# Reading a Binder Interface: DUF2384 Domain-Containing Protein

The target is a DUF2384 domain-containing protein from Actinomycetota, and the binder is a 90-residue minibinder.

Target sequence: MNVDVLLDRYRTATEDTQRLIDHLLDHDADDRAWADQIGPVYAQQRVAELLAKTPQAVSADRRLLRLTMRSGPIGYPVWQFHGRRLLPGIAEVGAVLGPAAASSWTVASWLTSPQPSLDGVRPIDALHDGRVEAVVDEARRVAAAWAA

Starting binder sequence: SEEDIRRIREAVAELEAEVRRREGSMEPEDAEEILRSLRRALEVFESDPAEAKRIVYDLIEKFGPRSLVLFHRMEALLALLRRYIRRRRQ

The predicted pose of the binder on its target:
């Protein structure tokens, strides 16, 4: 379908239809922006296969970082895993930051944002490099600042 | 400090502007809830900064997953409120 035809269809649609299209396009753009920041996620079944656990065991595992998407589904950021295991440090960071964080997205955002205290490295990259103590120590300092 | 208060007001104004930019395409009830909450936070942050912090905390939890831009602005406002509270204790 030609883009010009699509635009004409939008312009001649009812105001209610235009509002629904705008809503869907905004949702898509917002979801893409979060996807760019956080990267890919696994669904629960894929995590269960990866960890050789039941889906119930995955949903009960409080060590895992999970994100509730806009429409309700749960996603598990792929970067929290190394091979068939949870990356060392993830459970500790979650336990330290979680009580002070506004949401699980706050924890995920911190893990994926470059930190000056880690030489401009993202905490998740530092964890993959084996710098577990440094990242957890920084998480403790951040949690203390957030608890103010 | 007057600088902290100015930064908080600016952060709220920028967040309100972002919500209004989206008002034509955002659910009217969501936009109204965010703007109402921000107005309340501005009304109370000097007299009851803990309540202002709680308001922003709830906004991040409810609306943060819906937009990375709104998430970052709300987290920035929360950071300013945390700093304001800390500096008042000193």
């Amino acid at each position: 379908m030609n883009v010009d035809v699509l635009l004409d269809r939008y312009r001649t649609a009812t105001e209610d239809t235009q509002r629904l299209i705008d809503h869907l396009l905004d949702h898509d753009a917002d979801d893409r922006a979060w996807a760019d920041q956080i990267g890919p996620v696994y669904a629960q079944q894929r995590v269960a296969e990866l960890l050789a656990k039941t889906p119930q065991a995955v949903s009960a595992d409080r060590r895992l970082l999970r994100l509730t998407m806009r429409s309700g589904p749960i996603g598990y950021p792929v970067w929290q895993f190394h091979g068939r295991r949870l990356l060392p440090g993830i459970a500790e960071v979650g336990a330290v930051l979680g009580p002070a964080a506004a949401s699980s997205w706050t924890v995920a955002s911190w893990l994926t944002s470059p930190q000056p205290s880690l030489d401009g490295v993202r905490p998740i990259d530092a964890l993959h490099d084996g710098r577990v103590e440094a990242v957890v120590d920084e998480a403790r300092r951040v949690a203390a600042a957030w608890a103010a | 400090s007057e600088e902290d208060i100015r930064r908080i007001r600016e952060a709220v104004a920028e967040l309100e502007a972002e919500v209004r930019r989206r008002e034509g395409s955002m659910e009217p009830e969501d936009a109204e809830e965010i703007l109402r909450s921000l107005r309340r936070a501005l009304e109370v942050f000097e007299s009851d900064p803990a309540e202002a912090k709680r308001i922003v905390y709830d906004l991040i939890e409810k609306f943060g997953p819906r937009s990375l831009v709104l998430f970052h602005r709300m987290e920035a406002l929360l950071a300013l409120l945390r700093r304001y509270i800390r500096r008042r204790r000193q």

Everything below is computed: the structures are models, and each verdict comes from a structure prediction model's view of the interface, not from a laboratory assay.

## Round 1: Arg82Lys

The reference is the starting binder. Its Arg82, on helix 4, uses its side chain to hydrogen-bond to the backbone of the target's Ala100 and Trp146, and it also packs against Trp146. The mutation keeps the positive charge but changes the group that carries it. Would Arg82Lys help or hurt the interaction with the target?

Prediction: Hurt. The variant ranks worse, so the starting binder remains the reference. Lys82 still hydrogen-bonds to the backbone of Trp146 and packs on that residue, but the bond to Ala100 is gone. Elsewhere, the binder's Ser25 gains packing on the target's Asp26, which evidently does not compensate. A likely reason is that lysine, with a single charged amine, has fewer ways to hydrogen-bond than arginine.

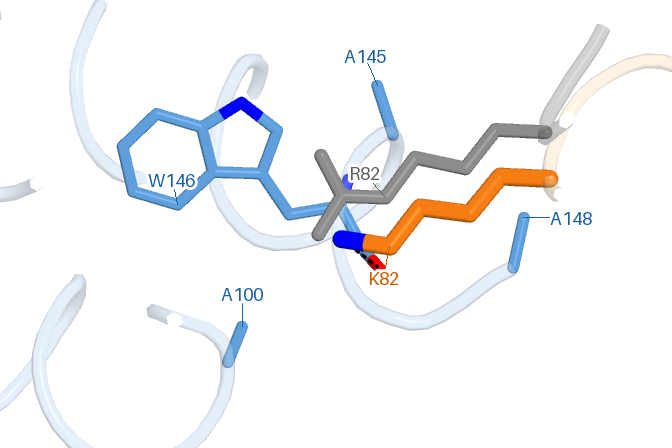
Close-up of Arg82Lys, with the old side chain in gray, the new one in orange and the target's Ala100, Ala145, Trp146 and Ala148 in blue. Here and below, any dashes link polar atoms that lie close in one sampled model; only those that persist from model to model count as bonds in the text.

## Round 2: Leu80Ala

Leu80 is also on helix 4, but it makes no steady contact with the target. The mutation trims a large greasy side chain to a single methyl group. Would you please tell me where the Leu80Ala variant stands relative to the reference in terms of binding the target?

Prediction: Ahead of the reference. The variant ranks better, and Leu80Ala is carried forward into a new reference. Ala80 makes no steady contact with the target either, so the contacts do not explain the gain. It is a reminder that a residue away from the interface can still shift the prediction.

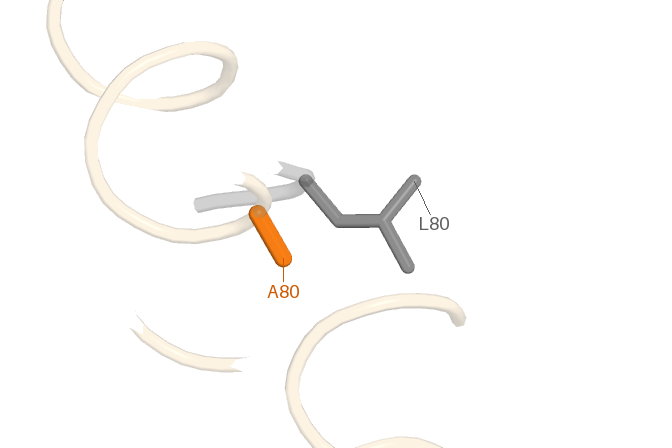
Close-up of Leu80Ala, where no target residue lies close enough to be drawn.

## Round 3: Gly64Leu

Gly64 sits on helix 3, where its backbone hydrogen-bonds to the target's Trp34. Having no side chain, it lets the two proteins come close together. The mutation adds a bulky, branched hydrophobic group at that point. Is it true, as my colleague thinks, that the Gly64Leu variant binds the target more poorly than the reference? I would value your opinion.

Prediction: Yes, your colleague is right, and the drop is large. The reference stays as it was. The model no longer places the binder on the target with confidence, so no new contacts can be read for Leu64. The probable cause is size: a leucine side chain needs room that a glycine contact may not offer.

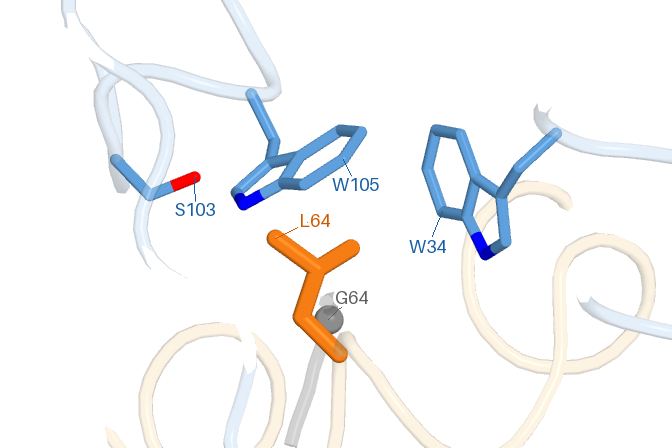
Close-up of Gly64Leu with the target's Trp34, Ser103 and Trp105.

## Round 4: Gly64Val

The same glycine, with the same backbone hydrogen bond to the target's Trp34, now receives a smaller hydrophobic side chain than leucine. Does Gly64Val make this binder stickier to the target?

Prediction: No, far less sticky. The reference is unchanged. Once again the predicted placement is too uncertain for the contacts of Val64 to be trusted. Since valine is smaller than leucine and the loss is still large, the inference is that even a modest side chain is too much here.

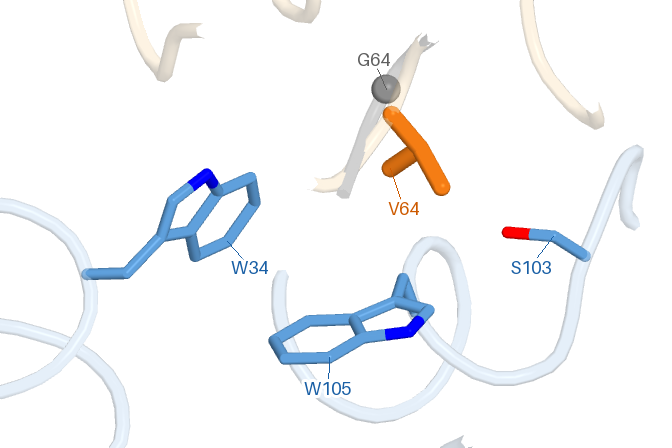
Close-up of Gly64Val with the target's Trp34, Ser103 and Trp105.

## Round 5: Glu61Val

Glu61, on helix 3, lies at the fringe of the interface, with only glancing contact to the target's Ala102 and Ser103. The mutation swaps a charged side chain for a shorter, hydrophobic one. With Glu61Val, is binding to the target tightened or loosened?

Prediction: Loosened, by the look of it. The variant ranks worse and is not carried forward. Val61 has the same slight contact with Ala102 and Ser103 as glutamate had, so the contacts do not account for the loss. What can be said is that placing a hydrophobic residue beside these small target residues brings no visible packing in return.

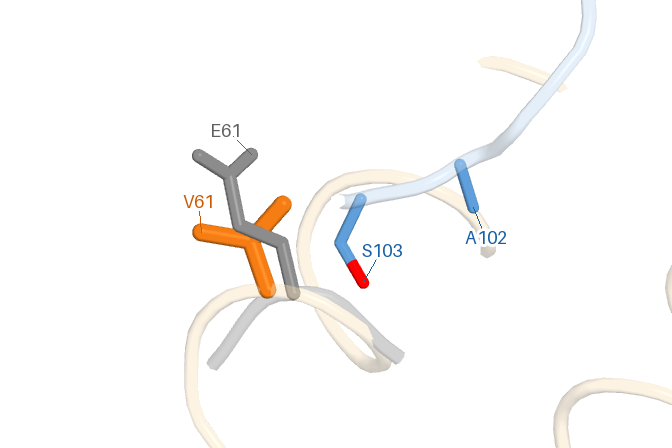
Close-up of Glu61Val with the target's Ala102 and Ser103.

## Round 6: Glu75Leu

Glu75, on helix 4, hydrogen-bonds to the target's Thr106 and packs against it. Leucine is of broadly similar size but has neither charge nor any polar group in its side chain. Would Glu75Leu help or hurt the interaction with the target?

Prediction: Hurt, and badly. The reference holds. No confident placement of the variant emerges, so what Leu75 touches cannot be said. The likely reason is polarity: leucine cannot replace the hydrogen bond that glutamate makes to Thr106.

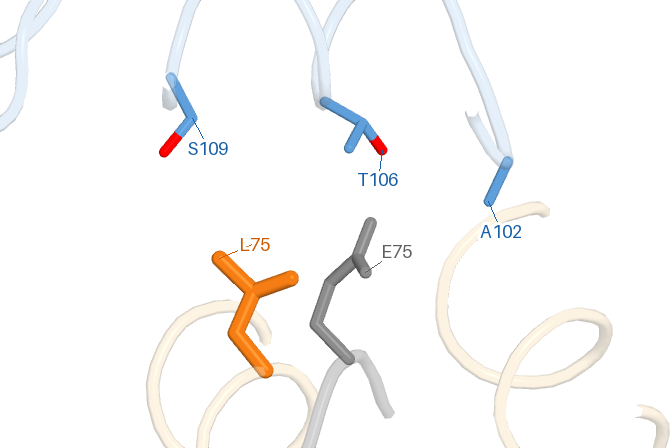
Close-up of Glu75Leu with the target's Ala102, Thr106 and Ser109.

## Round 7: Ser67Ala

Ser67 is in the loop between helices 3 and 4. It hydrogen-bonds to the target's Asp30 and packs on it. The mutation removes only a hydroxyl group. Would you please tell me where the Ser67Ala variant stands relative to the reference in terms of binding the target?

Prediction: Behind the reference, by a wide margin. The mutation is dropped. The model loses confidence in how the two proteins fit together, leaving no dependable contacts for Ala67. Because so little else changes, the missing hydroxyl, and with it the hydrogen bond to Asp30, is the most plausible cause.

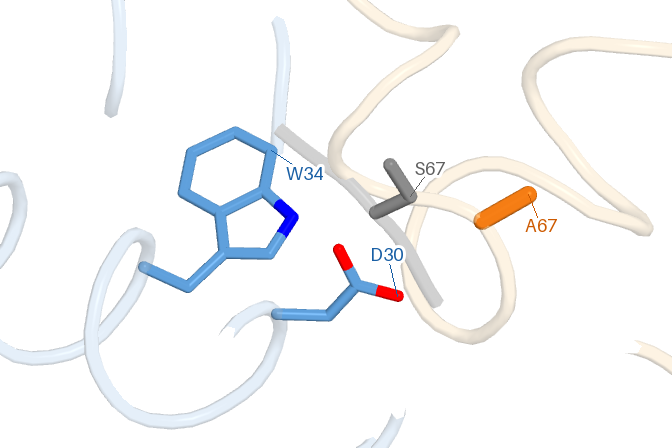
Close-up of Ser67Ala, laid onto the earlier design's pose, with the target's Asp30 and Trp34.

## Round 8: Arg66Glu

Arg66, near the end of helix 3, meets the target's Arg70: its backbone hydrogen-bonds to that residue and its side chain packs on it. Both side chains are positively charged. The mutation reverses the charge on the binder's side. Is it true, as my colleague thinks, that the Arg66Glu variant binds the target more poorly than the reference? I would value your opinion.

Prediction: No, it binds more strongly. The variant ranks better and becomes the new reference, carrying both Leu80Ala and Arg66Glu. Glu66 now forms a salt bridge with the target's Arg70, and the binder's own Asp30 forms another. Tyr57 gains packing on the target's Ala100, while the binder's Lys62 now sits close to Arg70 despite their like charges. The probable reason is simple: a negative side chain suits a positive neighbor better than a second positive one does.

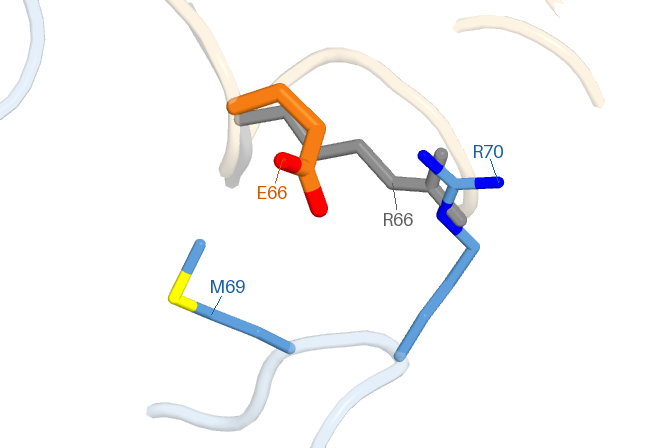
Close-up of Arg66Glu with the target's Met69 and Arg70.

## Round 9: Tyr57Phe

In the new reference, Tyr57 on helix 3 packs on the target's Ala100, Ala101 and Ala102, and its side chain hydrogen-bonds to the backbone of Ala100. Phenylalanine keeps the aromatic ring but lacks the hydroxyl. Does Tyr57Phe make this binder stickier to the target?

Prediction: No, much less sticky. The reference stays in place. Phe57 still packs on all three alanines, and the binder's Ser25 picks up packing on the target's Asp26, but the hydrogen bond to Ala100 is gone. With the packing intact, the lost hydrogen bond is the likeliest reason for the fall.

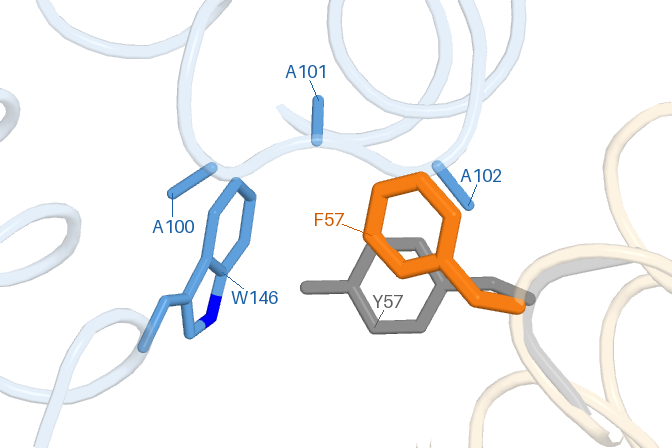
Close-up of Tyr57Phe with the target's Ala100, Ala101, Ala102 and Trp146.

## Round 10: Lys53Phe

Lys53, on helix 3, has only light contact with the target's Trp146, Ala147 and Ala148 in the current reference. The mutation replaces a long, charged side chain with an aromatic one, next to a stretch of target that is itself largely hydrophobic. With Lys53Phe, is binding to the target tightened or loosened?

Prediction: Loosened, by the look of it, and strongly so. The mutation is not kept. The variant has no reliable placement, so any packing by Phe53 remains unknown. Lysine's slight contacts do not explain so large a loss. The result does show that a hydrophobic neighborhood is no guarantee that an aromatic residue will be welcome.

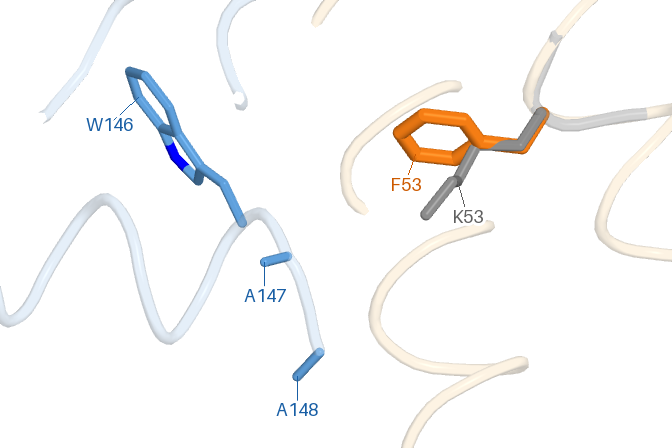
Close-up of Lys53Phe, laid onto the earlier design's pose, with the target's Trp146, Ala147 and Ala148.

## Round 11: Lys62Gln

Lys62, on helix 3, packs on the target's Arg70 even though both carry positive charge. Glutamine is polar but neutral and somewhat shorter, so the mutation removes the like-charge pairing. Would Lys62Gln help or hurt the interaction with the target?

Prediction: Hurt, by a large amount. The reference is retained. Gln62 makes no steady contact with the target, so the packing on Arg70 disappears along with the charge clash. One inference is that the contact made by the longer lysine is worth more here than relief from the repulsion.

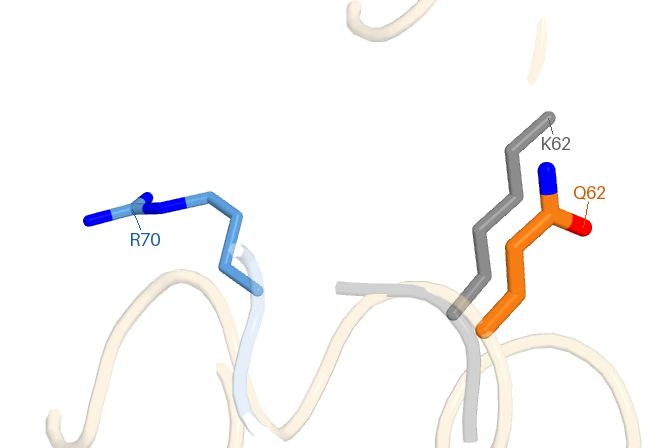
Close-up of Lys62Gln with the target's Arg70.

## Round 12: His72Arg

His72, on helix 4, makes no steady contact with the target. Arginine is longer and positively charged, with more capacity for hydrogen bonding. Would you please tell me where the His72Arg variant stands relative to the reference in terms of binding the target?

Prediction: Level with the reference. With no clear gain, the mutation is not carried forward. Arg72 does reach the target, forming a hydrogen bond to Gln37, yet the ranking barely moves. Perhaps a new polar contact between long, flexible side chains adds little overall.

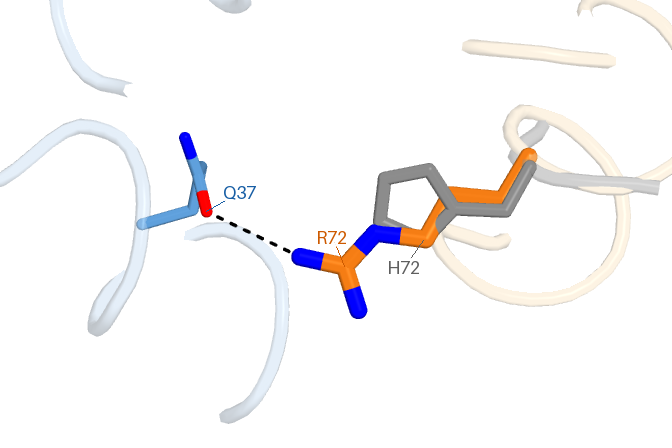
Close-up of His72Arg with the target's Gln37.

## Round 13: Pro65Lys

Pro65, on helix 3, packs on the target's Met69 and Trp105. The mutation exchanges a compact, rigid residue for a long, charged one, close to the target's positive Arg70. Is it true, as my colleague thinks, that the Pro65Lys variant binds the target more poorly than the reference? I would value your opinion.

Prediction: No, binding is comparable. The reference keeps its proline. Lys65 still packs on Trp105 but exchanges Met69 for Arg70. Around it, Glu66 gains packing on Arg70, while the binder's Asp30 loses its salt bridge to that residue and Lys62 moves out of contact with it. The binder's Ser25 also gains packing on the target's Asp26. These gains and losses may roughly cancel.

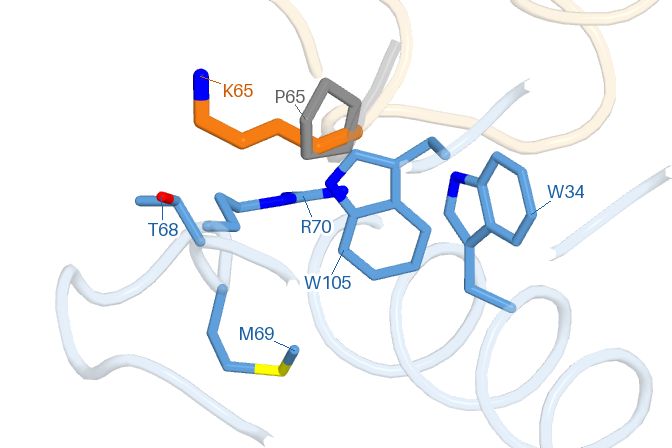
Close-up of Pro65Lys with the target's Trp34, Thr68, Met69, Arg70 and Trp105.

## Round 14: Gly24Trp

Gly24 lies in the loop after helix 1 and has only slight contact with the target's Arg19. The mutation puts the largest natural side chain where there was none. Does Gly24Trp make this binder stickier to the target?

Prediction: No, less sticky. The variant ranks worse and is set aside. Trp24 packs on the target's Glu15 and Arg19, and the binder's Ser25 packs on Asp26, so there is more contact but a poorer result. The contacts do not explain this; they show only that added surface is not the same as added affinity in the prediction.

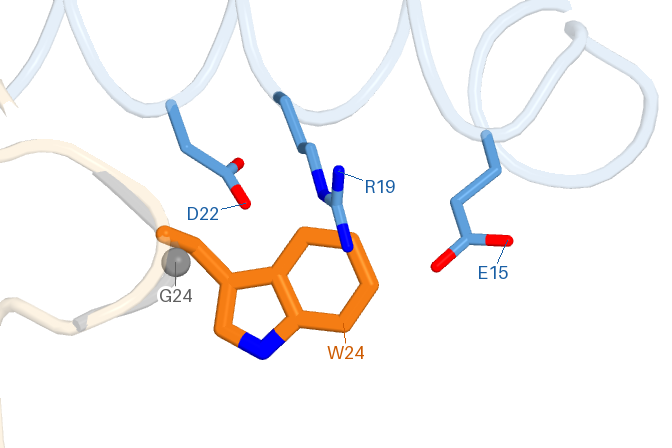
Close-up of Gly24Trp with the target's Glu15, Arg19 and Asp22.

## Round 15: Arg82Val

This round returns to Arg82, which still hydrogen-bonds to the backbone of the target's Ala100 and Trp146 and packs on Trp146. Valine is short, uncharged and hydrophobic. With Arg82Val, is binding to the target tightened or loosened?

Prediction: Loosened, by the look of it, and heavily. The arginine stays. The binder's placement becomes too uncertain to list contacts for Val82. Valine's side chain cannot form hydrogen bonds, which probably explains much of the loss.

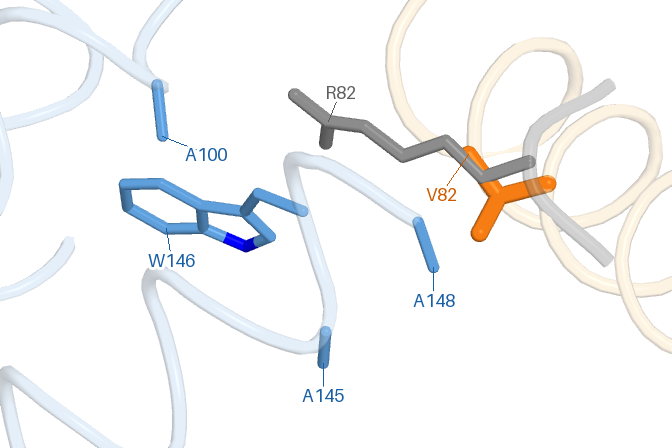
Close-up of Arg82Val with the target's Ala100, Ala145, Trp146 and Ala148.

## Round 16: Arg82Tyr

At the same position, tyrosine offers an aromatic ring and a hydroxyl group but no positive charge. Would Arg82Tyr help or hurt the interaction with the target?

Prediction: Hurt, and by a wide margin. The reference is unchanged. Tyr82 keeps a hydrogen bond to the backbone of Trp146 and packs on that residue, but loses the bond to Ala100. Lysine lost the same bond and fell less far, so arginine's positive charge may matter as well as its hydrogen bonds.

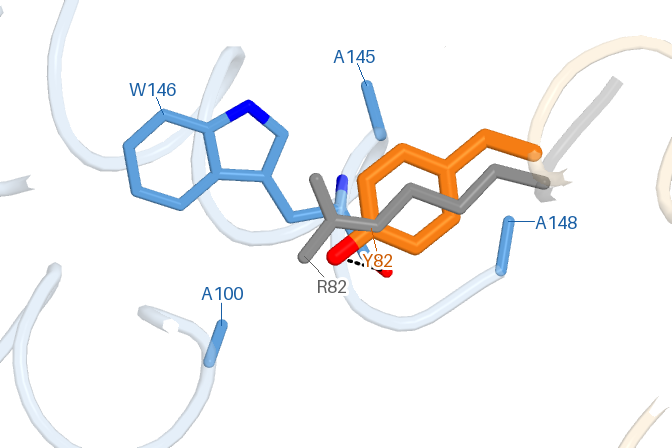
Close-up of Arg82Tyr with the target's Ala100, Ala145, Trp146 and Ala148.

## Round 17: Phe71Trp

Phe71, on helix 4, packs on four target residues: Trp34, Trp105, Thr106 and Ser109. Tryptophan is also aromatic, but larger. Would you please tell me where the Phe71Trp variant stands relative to the reference in terms of binding the target?

Prediction: Behind the reference, and far behind. Phe71 is kept. The model offers no trustworthy placement, so the contacts of Trp71 cannot be described. As aromatic character is preserved, the extra bulk is the likelier problem.

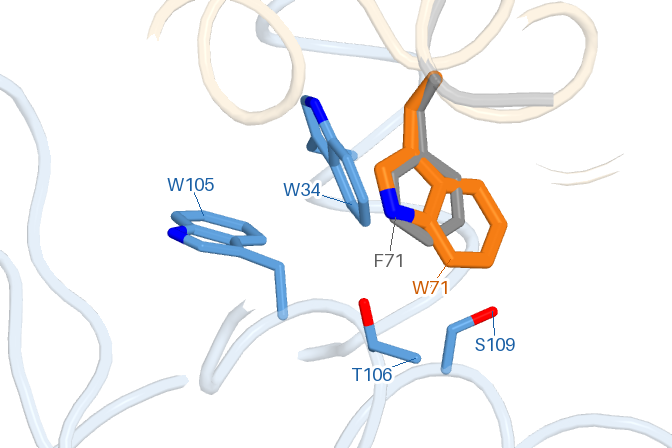
Close-up of Phe71Trp with the target's Trp34, Trp105, Thr106 and Ser109.

## Round 18: Arg22Met

Arg22, on helix 1, forms a salt bridge with the target's Asp30. Methionine is long and flexible too, but uncharged. Is it true, as my colleague thinks, that the Arg22Met variant binds the target more poorly than the reference? I would value your opinion.

Prediction: Yes, your colleague is right. The variant ranks worse, and the reference stands. Met22 makes no steady contact with the target. The lost attraction between opposite charges is the natural explanation.

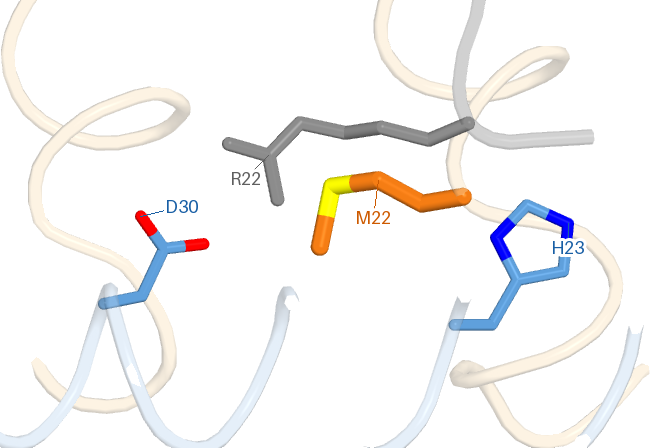
Close-up of Arg22Met with the target's His23 and Asp30.

## Round 19: Phe71Ala

Phe71 again, packed on the target's Trp34, Trp105, Thr106 and Ser109. This mutation removes the ring and leaves a methyl group. Does Phe71Ala make this binder stickier to the target?

Prediction: No, far less sticky. The mutation is rejected. No confident placement survives, so Ala71 has no contacts worth reading. Alanine is probably too small to fill the space that phenylalanine occupies.

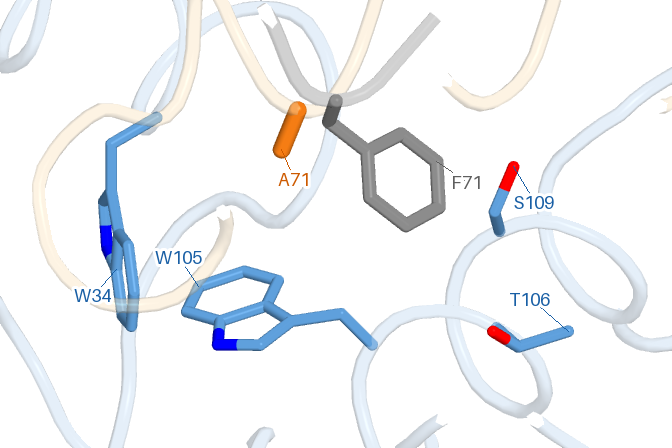
Close-up of Phe71Ala with the target's Trp34, Trp105, Thr106 and Ser109.

## The best design

The best design is the starting binder with Leu80Ala and Arg66Glu, and it is predicted to be far better than the start.

Final binder sequence: SEEDIRRIREAVAELEAEVRRREGSMEPEDAEEILRSLRRALEVFESDPAEAKRIVYDLIEKFGPESLVLFHRMEALLAALRRYIRRRRQ

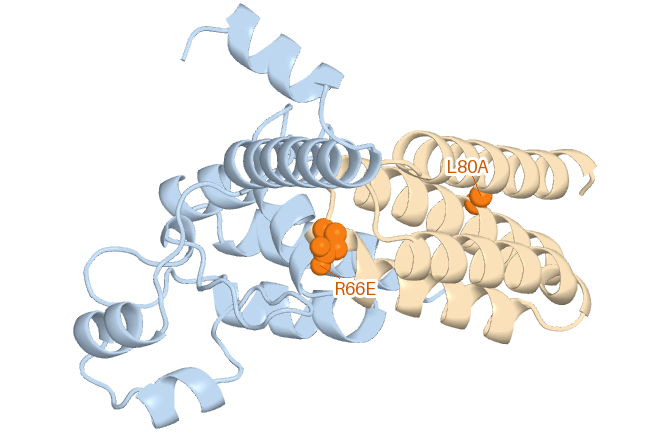
The whole final complex, with the target in pale blue, the binder in pale orange and the side chains that differ from the start as orange spheres.

## What this target wants from a binder

The predictions favor a binder that matches this surface closely, position by position. At 71, they favor phenylalanine against the target's Trp34, Trp105, Thr106 and Ser109; both a larger and a smaller residue fare far worse. At 64, they favor glycine, since both side chains tried there are heavily penalized.

Polar partners matter just as much. Tyr57 and Arg82 hydrogen-bond to the target's backbone, and packing alone does not appear to replace those bonds. At 82, arginine outranks lysine, valine and tyrosine. Ser67 and Arg22 both engage the target's Asp30, and Glu75 engages Thr106; each loses ground when its polar group is removed.

Around the target's Arg70, a negative charge at 66 is favored over a positive one. That is not a rule for every neighbor, because Lys62 also touches Arg70 and its neutral replacement does far worse.

Some positions look tolerant: 65 accepts proline or lysine, and 72 accepts histidine or arginine, with little change. Others advise caution without a clear reason. Hydrophobic replacements at 53 and 61, and a large aromatic at 24, are all disfavored, while the benefit of alanine at 80 is not explained by any contact. The things to avoid, then, are bulk at close approaches, hydrophobic swaps that cost a hydrogen bond or salt bridge, and the assumption that more contact means better predicted binding.